The target was an acyl carrier protein from Sphingomonadales, a member of the family of small proteins that carry growing fatty acid chains between enzymes. The site on it was mostly helical, with adjoining loops, and mixed hydrophobic side chains with acidic and other polar ones.

Target sequence: MTRDIESVVVEAIRKVAKLVDRDTALTRDTALIEEQLLDSIELLQLVMELEKAYGIEIPLEELAPENFADIGALARLVCRHLGGRAPER

Starting nanobody sequence: EVQLVESGGGLVQPGGSLRLSCAASGYTVSNYVNGWYRQAPGKGREFVAAIWPVGWTQYADSVKGRFTISRDNSKNTVYLQMNSLRAEDTAVYYCAALGVGVGGELYWGQGTQVTVSS

This is the structural model for those sequences.
Amino acid sequence: MTRDIESVVVEAIRKVAKLVDRDTALTRDTALIEEQLLDSIELLQLVMELEKAYGIEIPLEELAPENFADIGALARLVCRHLGGRAPER
Amino acid sequence: EVQLVESGGGLVQPGGSLRLSCAASGYTVSNYVNGWYRQAPGKGREFVAAIWPVGWTQYADSVKGRFTISRDNSKNTVYLQMNSLRAEDTAVYYCAALGVGVGGELYWGQGTQVTVSS
């Protein structure tokens, strides 16, 4: 499950990030903030893409630095909220 | 209607300080991601700083340690304290607001000029 979510996170990053091209290596350990991969607008757009993809709503209190540390952390955040609102059948 | 009105720009000598204000209306600043972006002549708009609803702050590497973003929820206002200003900080500074978990609307102010020159 988390590995599948990581692939969706990578795809969403490529949609929203202006500085990421097809040759940029993106793995679960890729730092989102430390490497300046995404600015604040792009980070929020990324969250919204993931909310749309999974039919979930991520609470404001979850939008904190530990959940954006790397791709894996963001995937785990999404995973924690799949039970909060069932994905559309 | 969401409106963002920047103020506090001006001419300052290198090493000087300015504080920019972004007075917001039509939304509550603590519920949005509020940020500052800047655009120098002939360049694209670049990220400067952001403050998230939980109070998390982000900064571009070029301004870390010199600039501080903050907010005053009672005045519905976001601030950018700029210290140790350099010529390369010369730009129009824009306030931005992006809605969290609701449509994702992005709003911009009209900008305030900051000029760092001796």
């Amino acid at each position: 499950m988390t590995r599948d979510i990581e692939s969706v996170v990578v795809e969403a990053i490529r949609k929203v990030a202006k500085l990421v091209d097809r040759d940029t290596a993106l793995t679960r350990d890729t730092a989102l903030i430390e490497e300046q991969l995404l600015d604040s607008i792009e980070l929020l757009q990324l969250v919204m893409e993931l909310e749309k993809a999974y039919g979930i709503e991520i609470p404001l209190e979850e939008l904190a630095p530990e959940n954006f540390a790397d791709i894996g952390a963001l995937a785990r955040l999404v995973c924690r909220h799949l039970g909060g609102r069932a994905p559309e059948r | 209607e969401v409106q963002l009105v920047e103020s506090g720009g001006g001419l300052v000598q290198p090493g000087g300080s300015l504080r920019l204000s972004c007075a917001a209306s039509g939304y509550t600043v603590s519920n949005y991601v509020n940020g500052w972006y800047r655009q120098a002549p002939g360049k694209g708009r670049e990220f400067v700083a952001a403050i998230w609803p939980v109070g998390w702050t982000q900064y571009a590497d070029s301004v870390k340690g010199r600039f501080t973003i903050s907010r005053d929820n009672s005045k519905n206002t976001v601030y950018l304290q700029m210290n140790s200003l350099r010529a390369e900080d010369t730009a129009v500074y824009y306030c931005a607001a992006l809605g969290v978990g609701v449509g994702g609307e992005l709003y911009w102010g009209q900008g305030t000029q900051v000029t760092v020159s001796s």

The structures here were computed rather than measured, so take every effect on binding as a prediction. Numbering runs sequentially along each chain, without an antibody scheme. All mutations were in the binder, each variant being built on the best design so far, the current lead.

## Variant 1: V33Y/W56I

V33Y/W56I left the nanobody a far weaker predicted binder. Its Val33 had rested against target Leu44, and its Trp56, in CDR2, had covered target Ile33, Ala64, Pro65 and Phe68. The variant could not be placed reliably on the target. Crowding by tyrosine or loss of the broad tryptophan ring could each have been responsible.

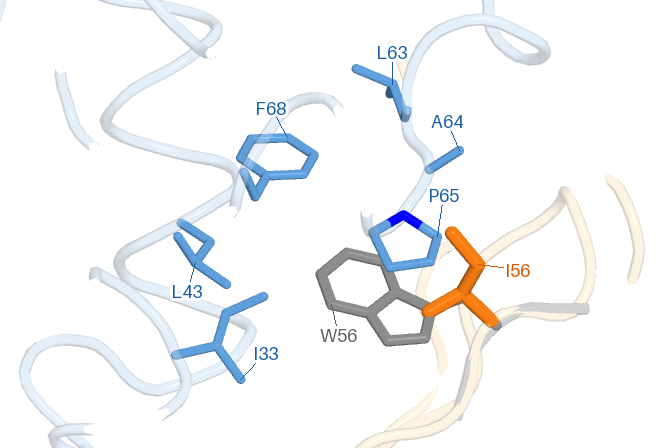
W56I laid onto the earlier pose, with the old side chain gray, the new one orange, and target residues including Ile33, Pro65 and Phe68 blue. Here and below, any dashes link polar atoms that lie close in one sampled model; the description keeps to bonds found in a majority of the models.

## Variant 2: W52K/W56L

Benchmarked against the current lead, W52K/W56L ranked far lower for predicted binding. Binder Trp52 had lain against target Ser40, Leu43, Leu44, Leu63 and Phe68. No dependable pose emerged, but removing both rings and bringing a charge to this oily patch was plausibly costly.

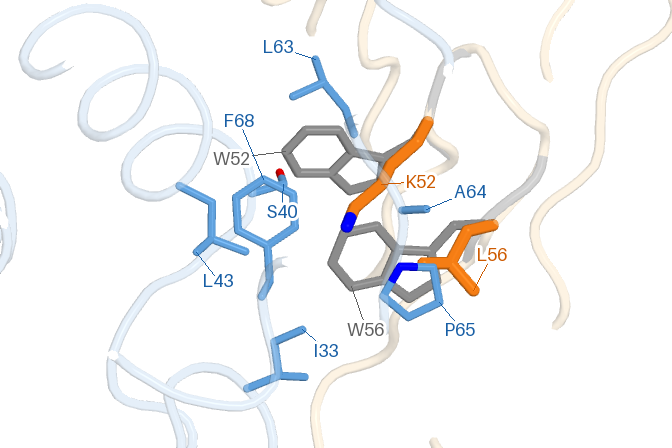
W52K/W56L laid onto the earlier pose, near target Ile33, Leu43, Leu63 and Phe68.

## Variant 3: V100T/G101Y

Applied to the current lead, V100T/G101Y was binding-neutral in the predictions. In CDR3, threonine kept valine's contacts with target Leu44 and Leu60 but lost Leu63. The tyrosine, replacing a glycine with no lasting contact, only grazed target Met48, so its bulk added little interface.

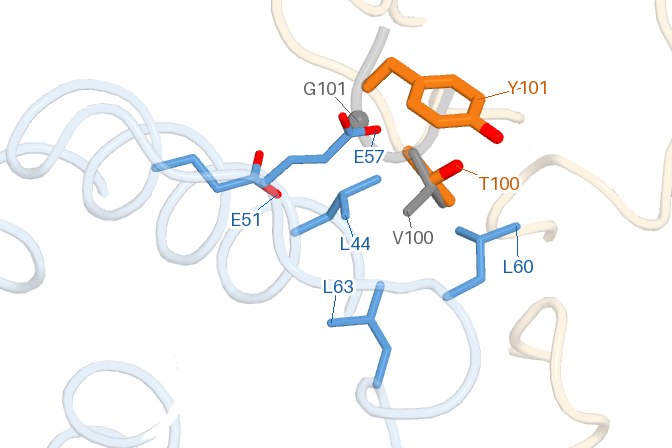
V100T/G101Y beside target Leu44, Leu60 and Leu63.

## Variant 4: W52F/E105L

When W52F/E105L was introduced, computed binding was greatly weakened. The binder's Trp52 had been broadly engaged, whereas its Glu105 had no regular partner. That made the smaller ring a suspect, but with two mutations and no trustworthy pose, the cause stayed open.

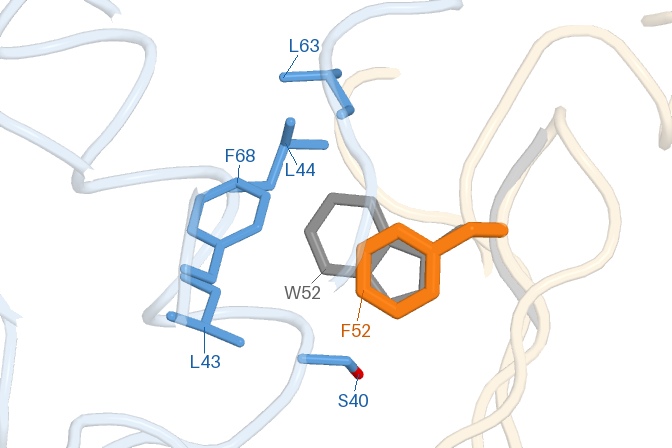
W52F laid onto the earlier pose, among target Leu43, Leu44, Leu63 and Phe68.

## Variant 5: N31S/V100L

Think of N31S/V100L as a neutral change for predicted binding. Serine brushed target Leu60 just as asparagine had, and leucine met the same target residues as valine: Leu44, Leu60 and Leu63. Binder Tyr37 lost its hydrogen bond to target Asp39, with no evident net cost.

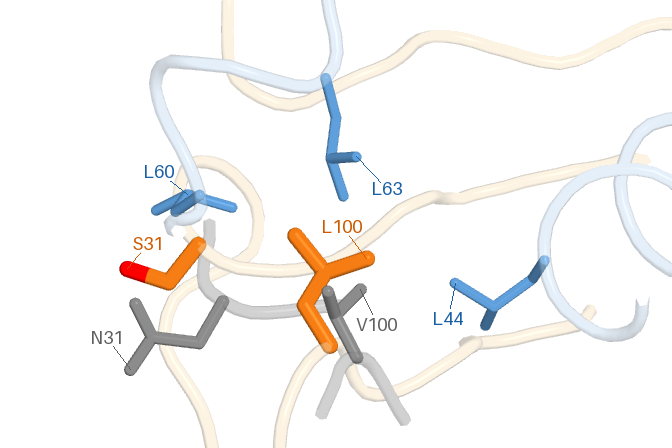
N31S/V100L with target Leu44, Leu60 and Leu63.

## Variant 6: V54I/Y59A

The modelled outcome of V54I/Y59A for target engagement was essentially no change. Isoleucine sat against target Glu61 and Ala64, as valine had. Binder position 59 only skimmed target Gln36 with or without its ring, suggesting that the ring contributed little.

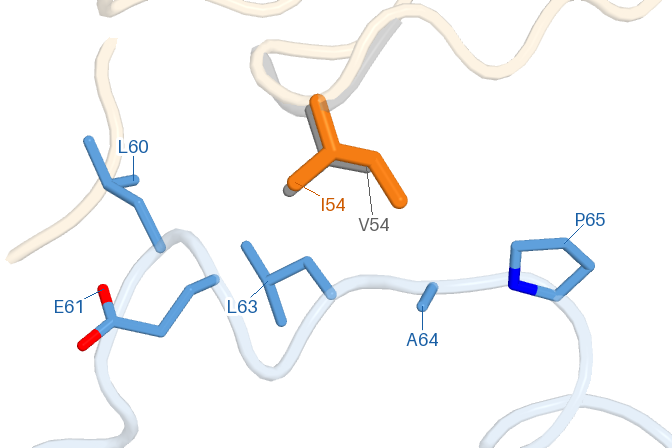
V54I near target Glu61 and Ala64.

## Variant 7: L98V/V100L

L98V/V100L left the nanobody about as good a predicted binder as before. The shorter Val98 still reached target Ile41 and Leu44, while the longer Leu100 added target Val47 and Met48. The extra hydrophobic contact brought no net gain, and the starting design remained the lead.

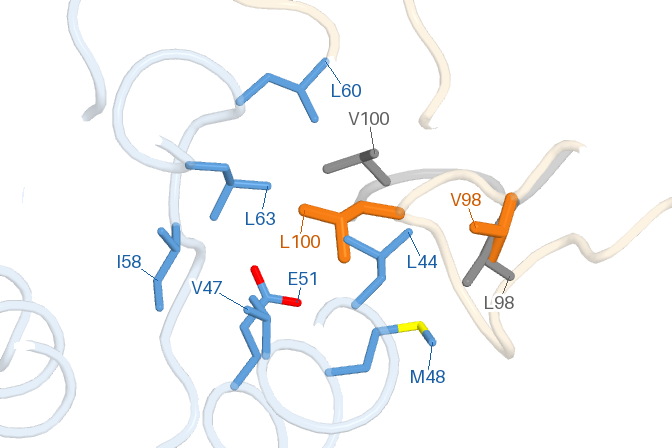
L98V/V100L with target Leu44, Val47, Met48 and Leu60.

## Variant 8: P53V/V102R

Set against the current lead, P53V/V102R ranked higher for predicted binding, and both mutations were carried forward. Valine settled against target Leu60, which proline had scarcely reached, and binder Tyr32 joined it there. Binder Leu98 picked up target Ser40, although it and the binder's Trp52 and Val100 all let go of target Leu44.

Neither valine nor arginine at 102 held a lasting contact. Better packing around target Leu60 may explain the gain, but so may the added positive charge near an acidic target.

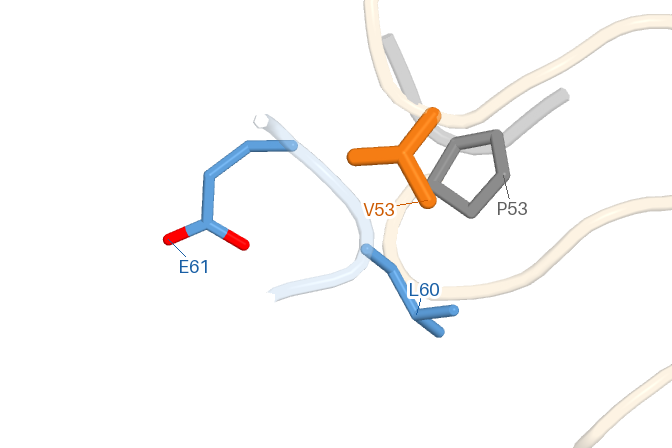
P53V beside target Leu60 and Glu61.

## Variant 9: V53I/Y59A

Applied to the new lead, V53I/Y59A strongly disfavored modelled binding. Isoleucine still met target Leu60, and position 59 stayed marginal. CDR3 gained contacts with target Leu44 and Leu60, but binder Tyr32 left Leu60 and binder Asp61 lost its hydrogen bond to target Gln36. Since Y59A had been tolerated in variant 6, the extra bulk at 53 seemed the likelier cause.

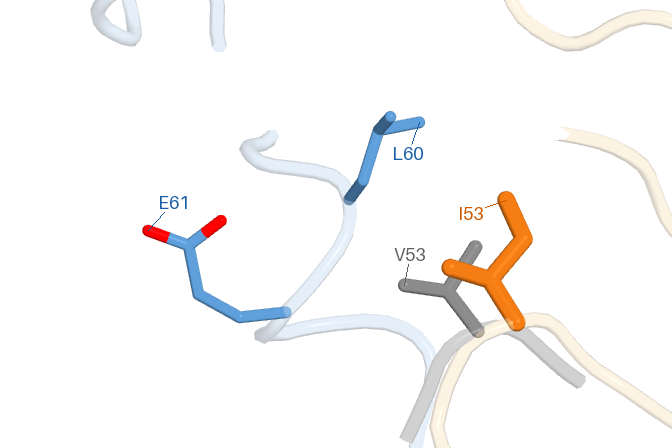
V53I beside target Leu60 and Glu61.

## Variant 10: V53H/Y59H

When V53H/Y59H went into the current lead, predicted binding fell sharply. There was no reliable pose to inspect. Histidine, larger and more polar than valine, may have fitted poorly against target Leu60, though the second histidine, near target Gln36, could also have mattered.

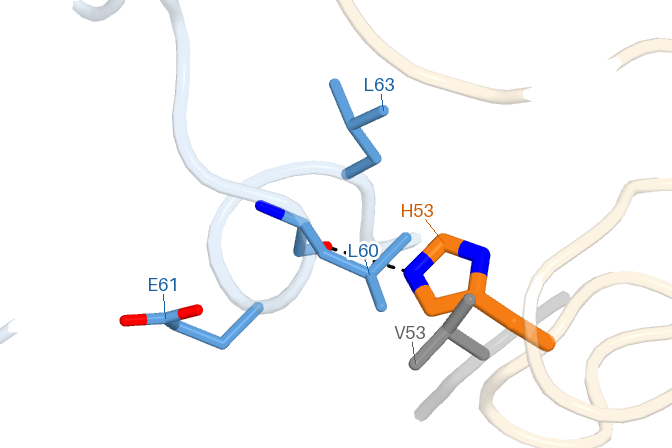
V53H laid onto the earlier pose, near target Leu60, Glu61 and Leu63.

## Variant 11: Y59T/L106P

Think of Y59T/L106P as an upgrade to predicted binding, and one that became the current lead. Threonine touched target Gln36 as lightly as tyrosine had, and proline took over leucine's contact with target Ile41. These contacts did not explain the gain. Proline might have stiffened CDR3, but neither mutation was tested alone.

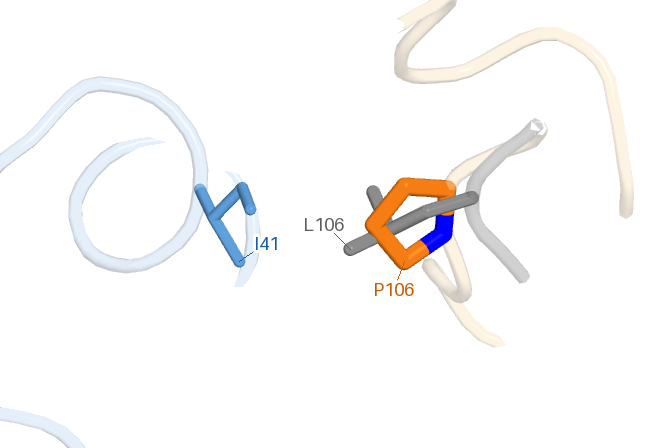
L106P next to target Ile41.

## Variant 12: W52F/Q58Y/G103R

The computed outcome of W52F/Q58Y/G103R for target engagement was an improvement, and all three mutations were kept. Binder Gln58 had touched target Ser40 and hydrogen-bonded to the backbone of target Leu38. Tyrosine preserved that bond while spreading across target Ile33, Gln36, Leu38, Asp39 and Leu43.

Binder Phe52 retained only target Leu63, and binder Arg103 merely brushed target Leu44 and Met48. Elsewhere, binder Trp56 gained Leu63, and new hydrogen bonds joined binder Tyr37 to the backbone of target Ser40 and the backbone of binder Thr59 to target Gln36. Recall that W52F was part of a large loss in variant 4. Here the new ring at 58 may have compensated for the smaller one at 52.

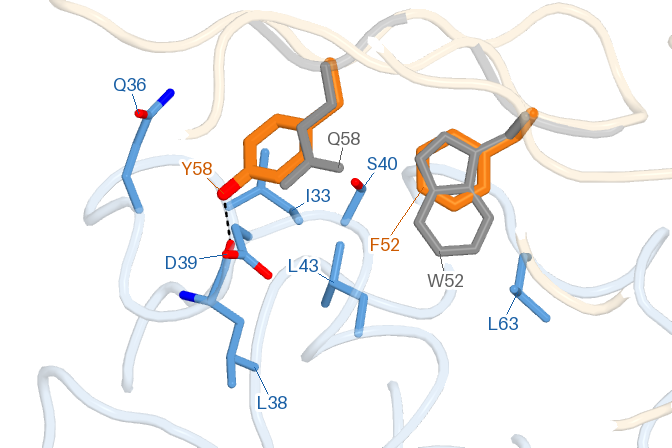
W52F/Q58Y among target Ile33, Gln36, Leu38, Asp39, Leu43 and Leu63.

## Variant 13: G99M/R102H

G99M/R102H left the nanobody a weaker predicted binder. Glycine had hardly reached target Leu44, whereas methionine lay against Leu44, Met48 and Leu60. However, the lead's Arg102 had by now formed a salt bridge with target Glu51, and histidine made no stable contact. The backbone of binder Gly104 also lost its hydrogen bond to target Gln45. The polar losses apparently outweighed the added packing.

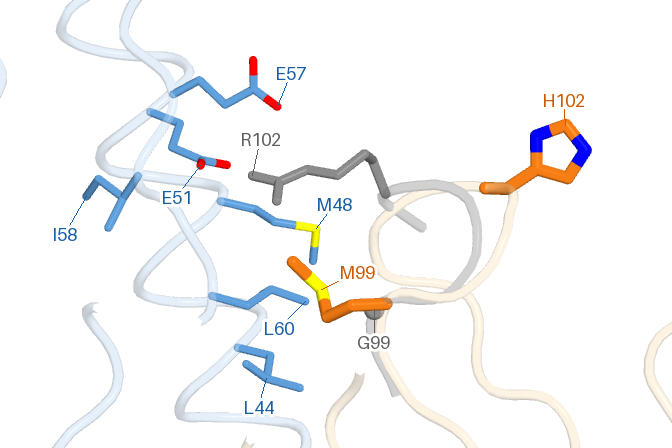
G99M/R102H with target Leu44, Met48, Glu51 and Leu60.

## Variant 14: Y32A/L98M

Benchmarked against the current lead, Y32A/L98M ranked about equally for predicted binding and was not adopted. Alanine gave up most of tyrosine's contact with target Leu60, while methionine matched leucine on target Ser40 and Ile41. The bond from binder Gly104 to target Gln45 vanished here too, hinting that its loss alone had not caused the previous decline.

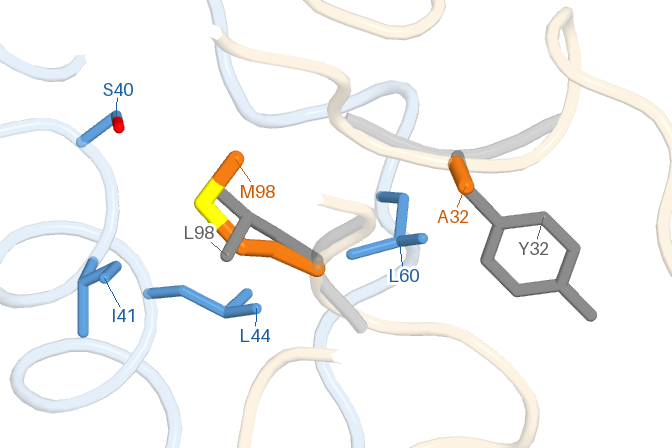
Y32A/L98M with target Ser40, Ile41, Leu44 and Leu60.

## Variant 15: W56I/T59S

Applied to the current lead, W56I/T59S heavily disfavored computed binding, leaving no credible pose. Binder Trp56 had spanned target Ile33, Leu63, Ala64, Pro65 and Phe68. Binder Thr59 had bonded to target Gln36 through its backbone, which serine could also offer, so suspicion fell on the missing tryptophan.

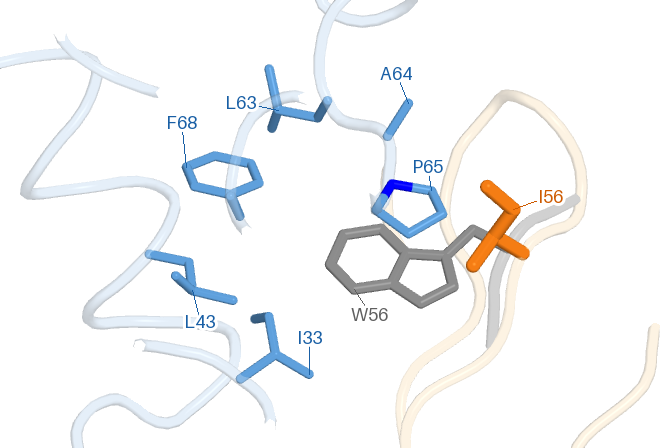
W56I laid onto the earlier pose, near target Ile33, Leu63, Pro65 and Phe68.

## Variant 16: Y58W/R103K/P106M

When Y58W/R103K/P106M was introduced, predicted binding was much weakened. Tryptophan still packed widely but lost tyrosine's contact with target Gln36 and its hydrogen bond to the Leu38 backbone. Binder Tyr37 lost bonds to target Asp39 and the Ser40 backbone, and binder Asp61 lost its backbone bond to Gln36.

Methionine stayed on target Ile41, and lysine even gained packing, a salt bridge to target Glu51 and a bond to the backbone of target Ile58. One reading is that the larger ring disturbed a polar network worth more than those gains.

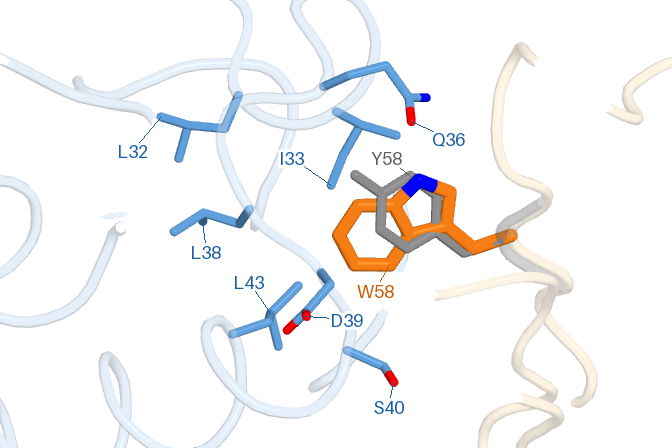
Y58W among target Ile33, Gln36, Leu38, Asp39 and Ser40.

## Variant 17: Y32V/Y58I

Think of Y32V/Y58I as a major downgrade to predicted binding. Isoleucine held only target Ile33, and hydrogen bonds from binder positions 58, 59 and 104 disappeared. Valine at 32 just grazed target Leu60, but alanine had done the same without apparent harm, which pointed to the loss of Tyr58.

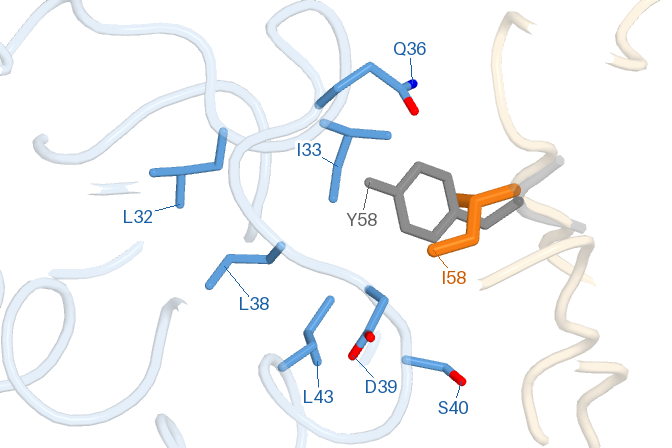
Y58I among target Ile33, Gln36, Leu38 and Leu43.

## Variant 18: W56L/L98Q

The predicted outcome of W56L/L98Q for target engagement was a large loss, with no well-defined complex. Leucine probably could not cover tryptophan's patch around target Pro65 and Phe68. Glutamine, meanwhile, put a polar amide where binder Leu98 had met target Ser40 and Ile41. Either could have hurt.

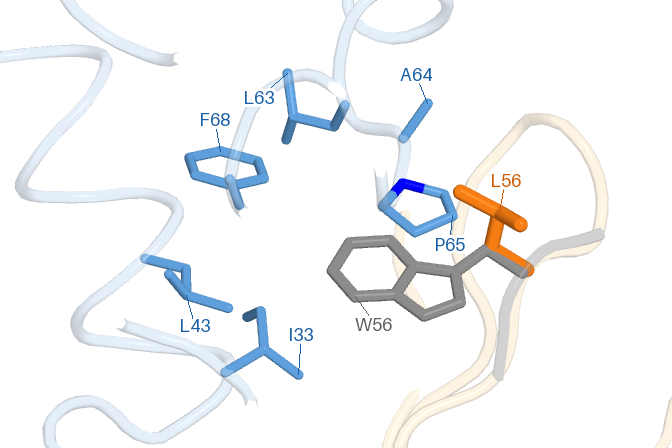
W56L laid onto the earlier pose, near target Ile33, Leu63, Pro65 and Phe68.

## Variant 19: F52Y/L98N/G104A

F52Y/L98N/G104A left the nanobody a much weaker predicted binder, with an uncertain pose. Tyrosine added a hydroxyl where phenylalanine had met target Leu63, and asparagine replaced a hydrophobic neighbor of target Ile41. Alanine may have restricted the backbone that had bonded to target Gln45. Their effects could not be separated.

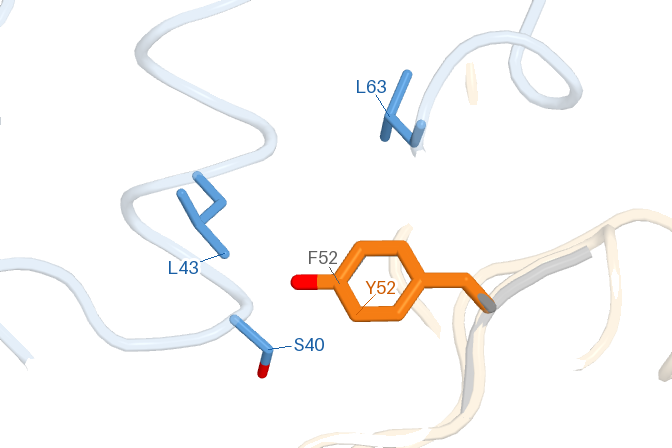
F52Y laid onto the earlier pose, near target Ser40, Leu43 and Leu63.

## What the predictions favored

The best design overall was variant 12, carrying W52F/P53V/Q58Y/Y59T/V102R/G103R/L106P. Its predicted binding was far better than that of the starting nanobody, and its interface was modelled with confidence.

Final sequence: EVQLVESGGGLVQPGGSLRLSCAASGYTVSNYVNGWYRQAPGKGREFVAAIFVVGWTYTADSVKGRFTISRDNSKNTVYLQMNSLRAEDTAVYYCAALGVGRRGEPYWGQGTQVTVSS

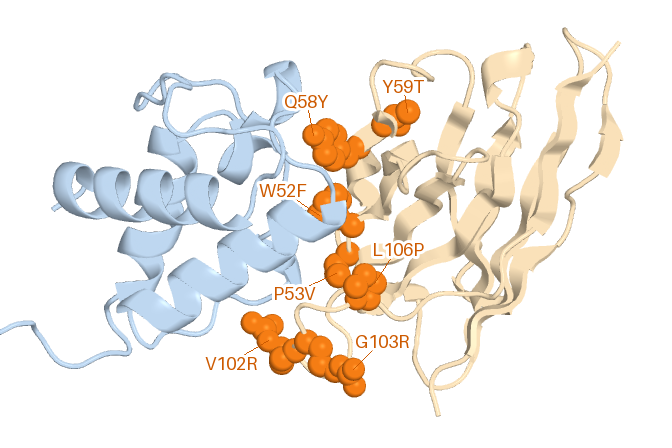
The final complex, with the target pale blue, the binder pale orange and the side chains that differ from the start as orange spheres.

So what did this target want? In the binder's CDR2, the predictions favored tryptophan at 56, over the hydrophobic patch around target Pro65 and Phe68, and tyrosine at 58, combining broad packing with a hydrogen bond to the target's Leu38 backbone. They also favored a compact valine at 53 against target Leu60 and, depending on its neighbors, tryptophan or phenylalanine at 52 against target Leu63.

Around that core, binder Tyr37, Thr59 and Asp61 supplied hydrogen bonds to the target's Gln36, Asp39 and Ser40. Binder Leu98, Pro106 and Trp108 gathered around target Ile41, with valine or methionine also tolerated at 98, and binder Arg102 paired with target Glu51.

The predictions went against variants with aliphatic replacements at 56, isoleucine or tryptophan at 58, side chains larger than valine at 53, lysine or tyrosine at 52, or polar amides at 98. Because mutations always came in groups, these assignments remain inferences. Overall, the predictions favored keeping the aromatic core and its surrounding polar contacts over simply adding hydrophobic contact through CDR3.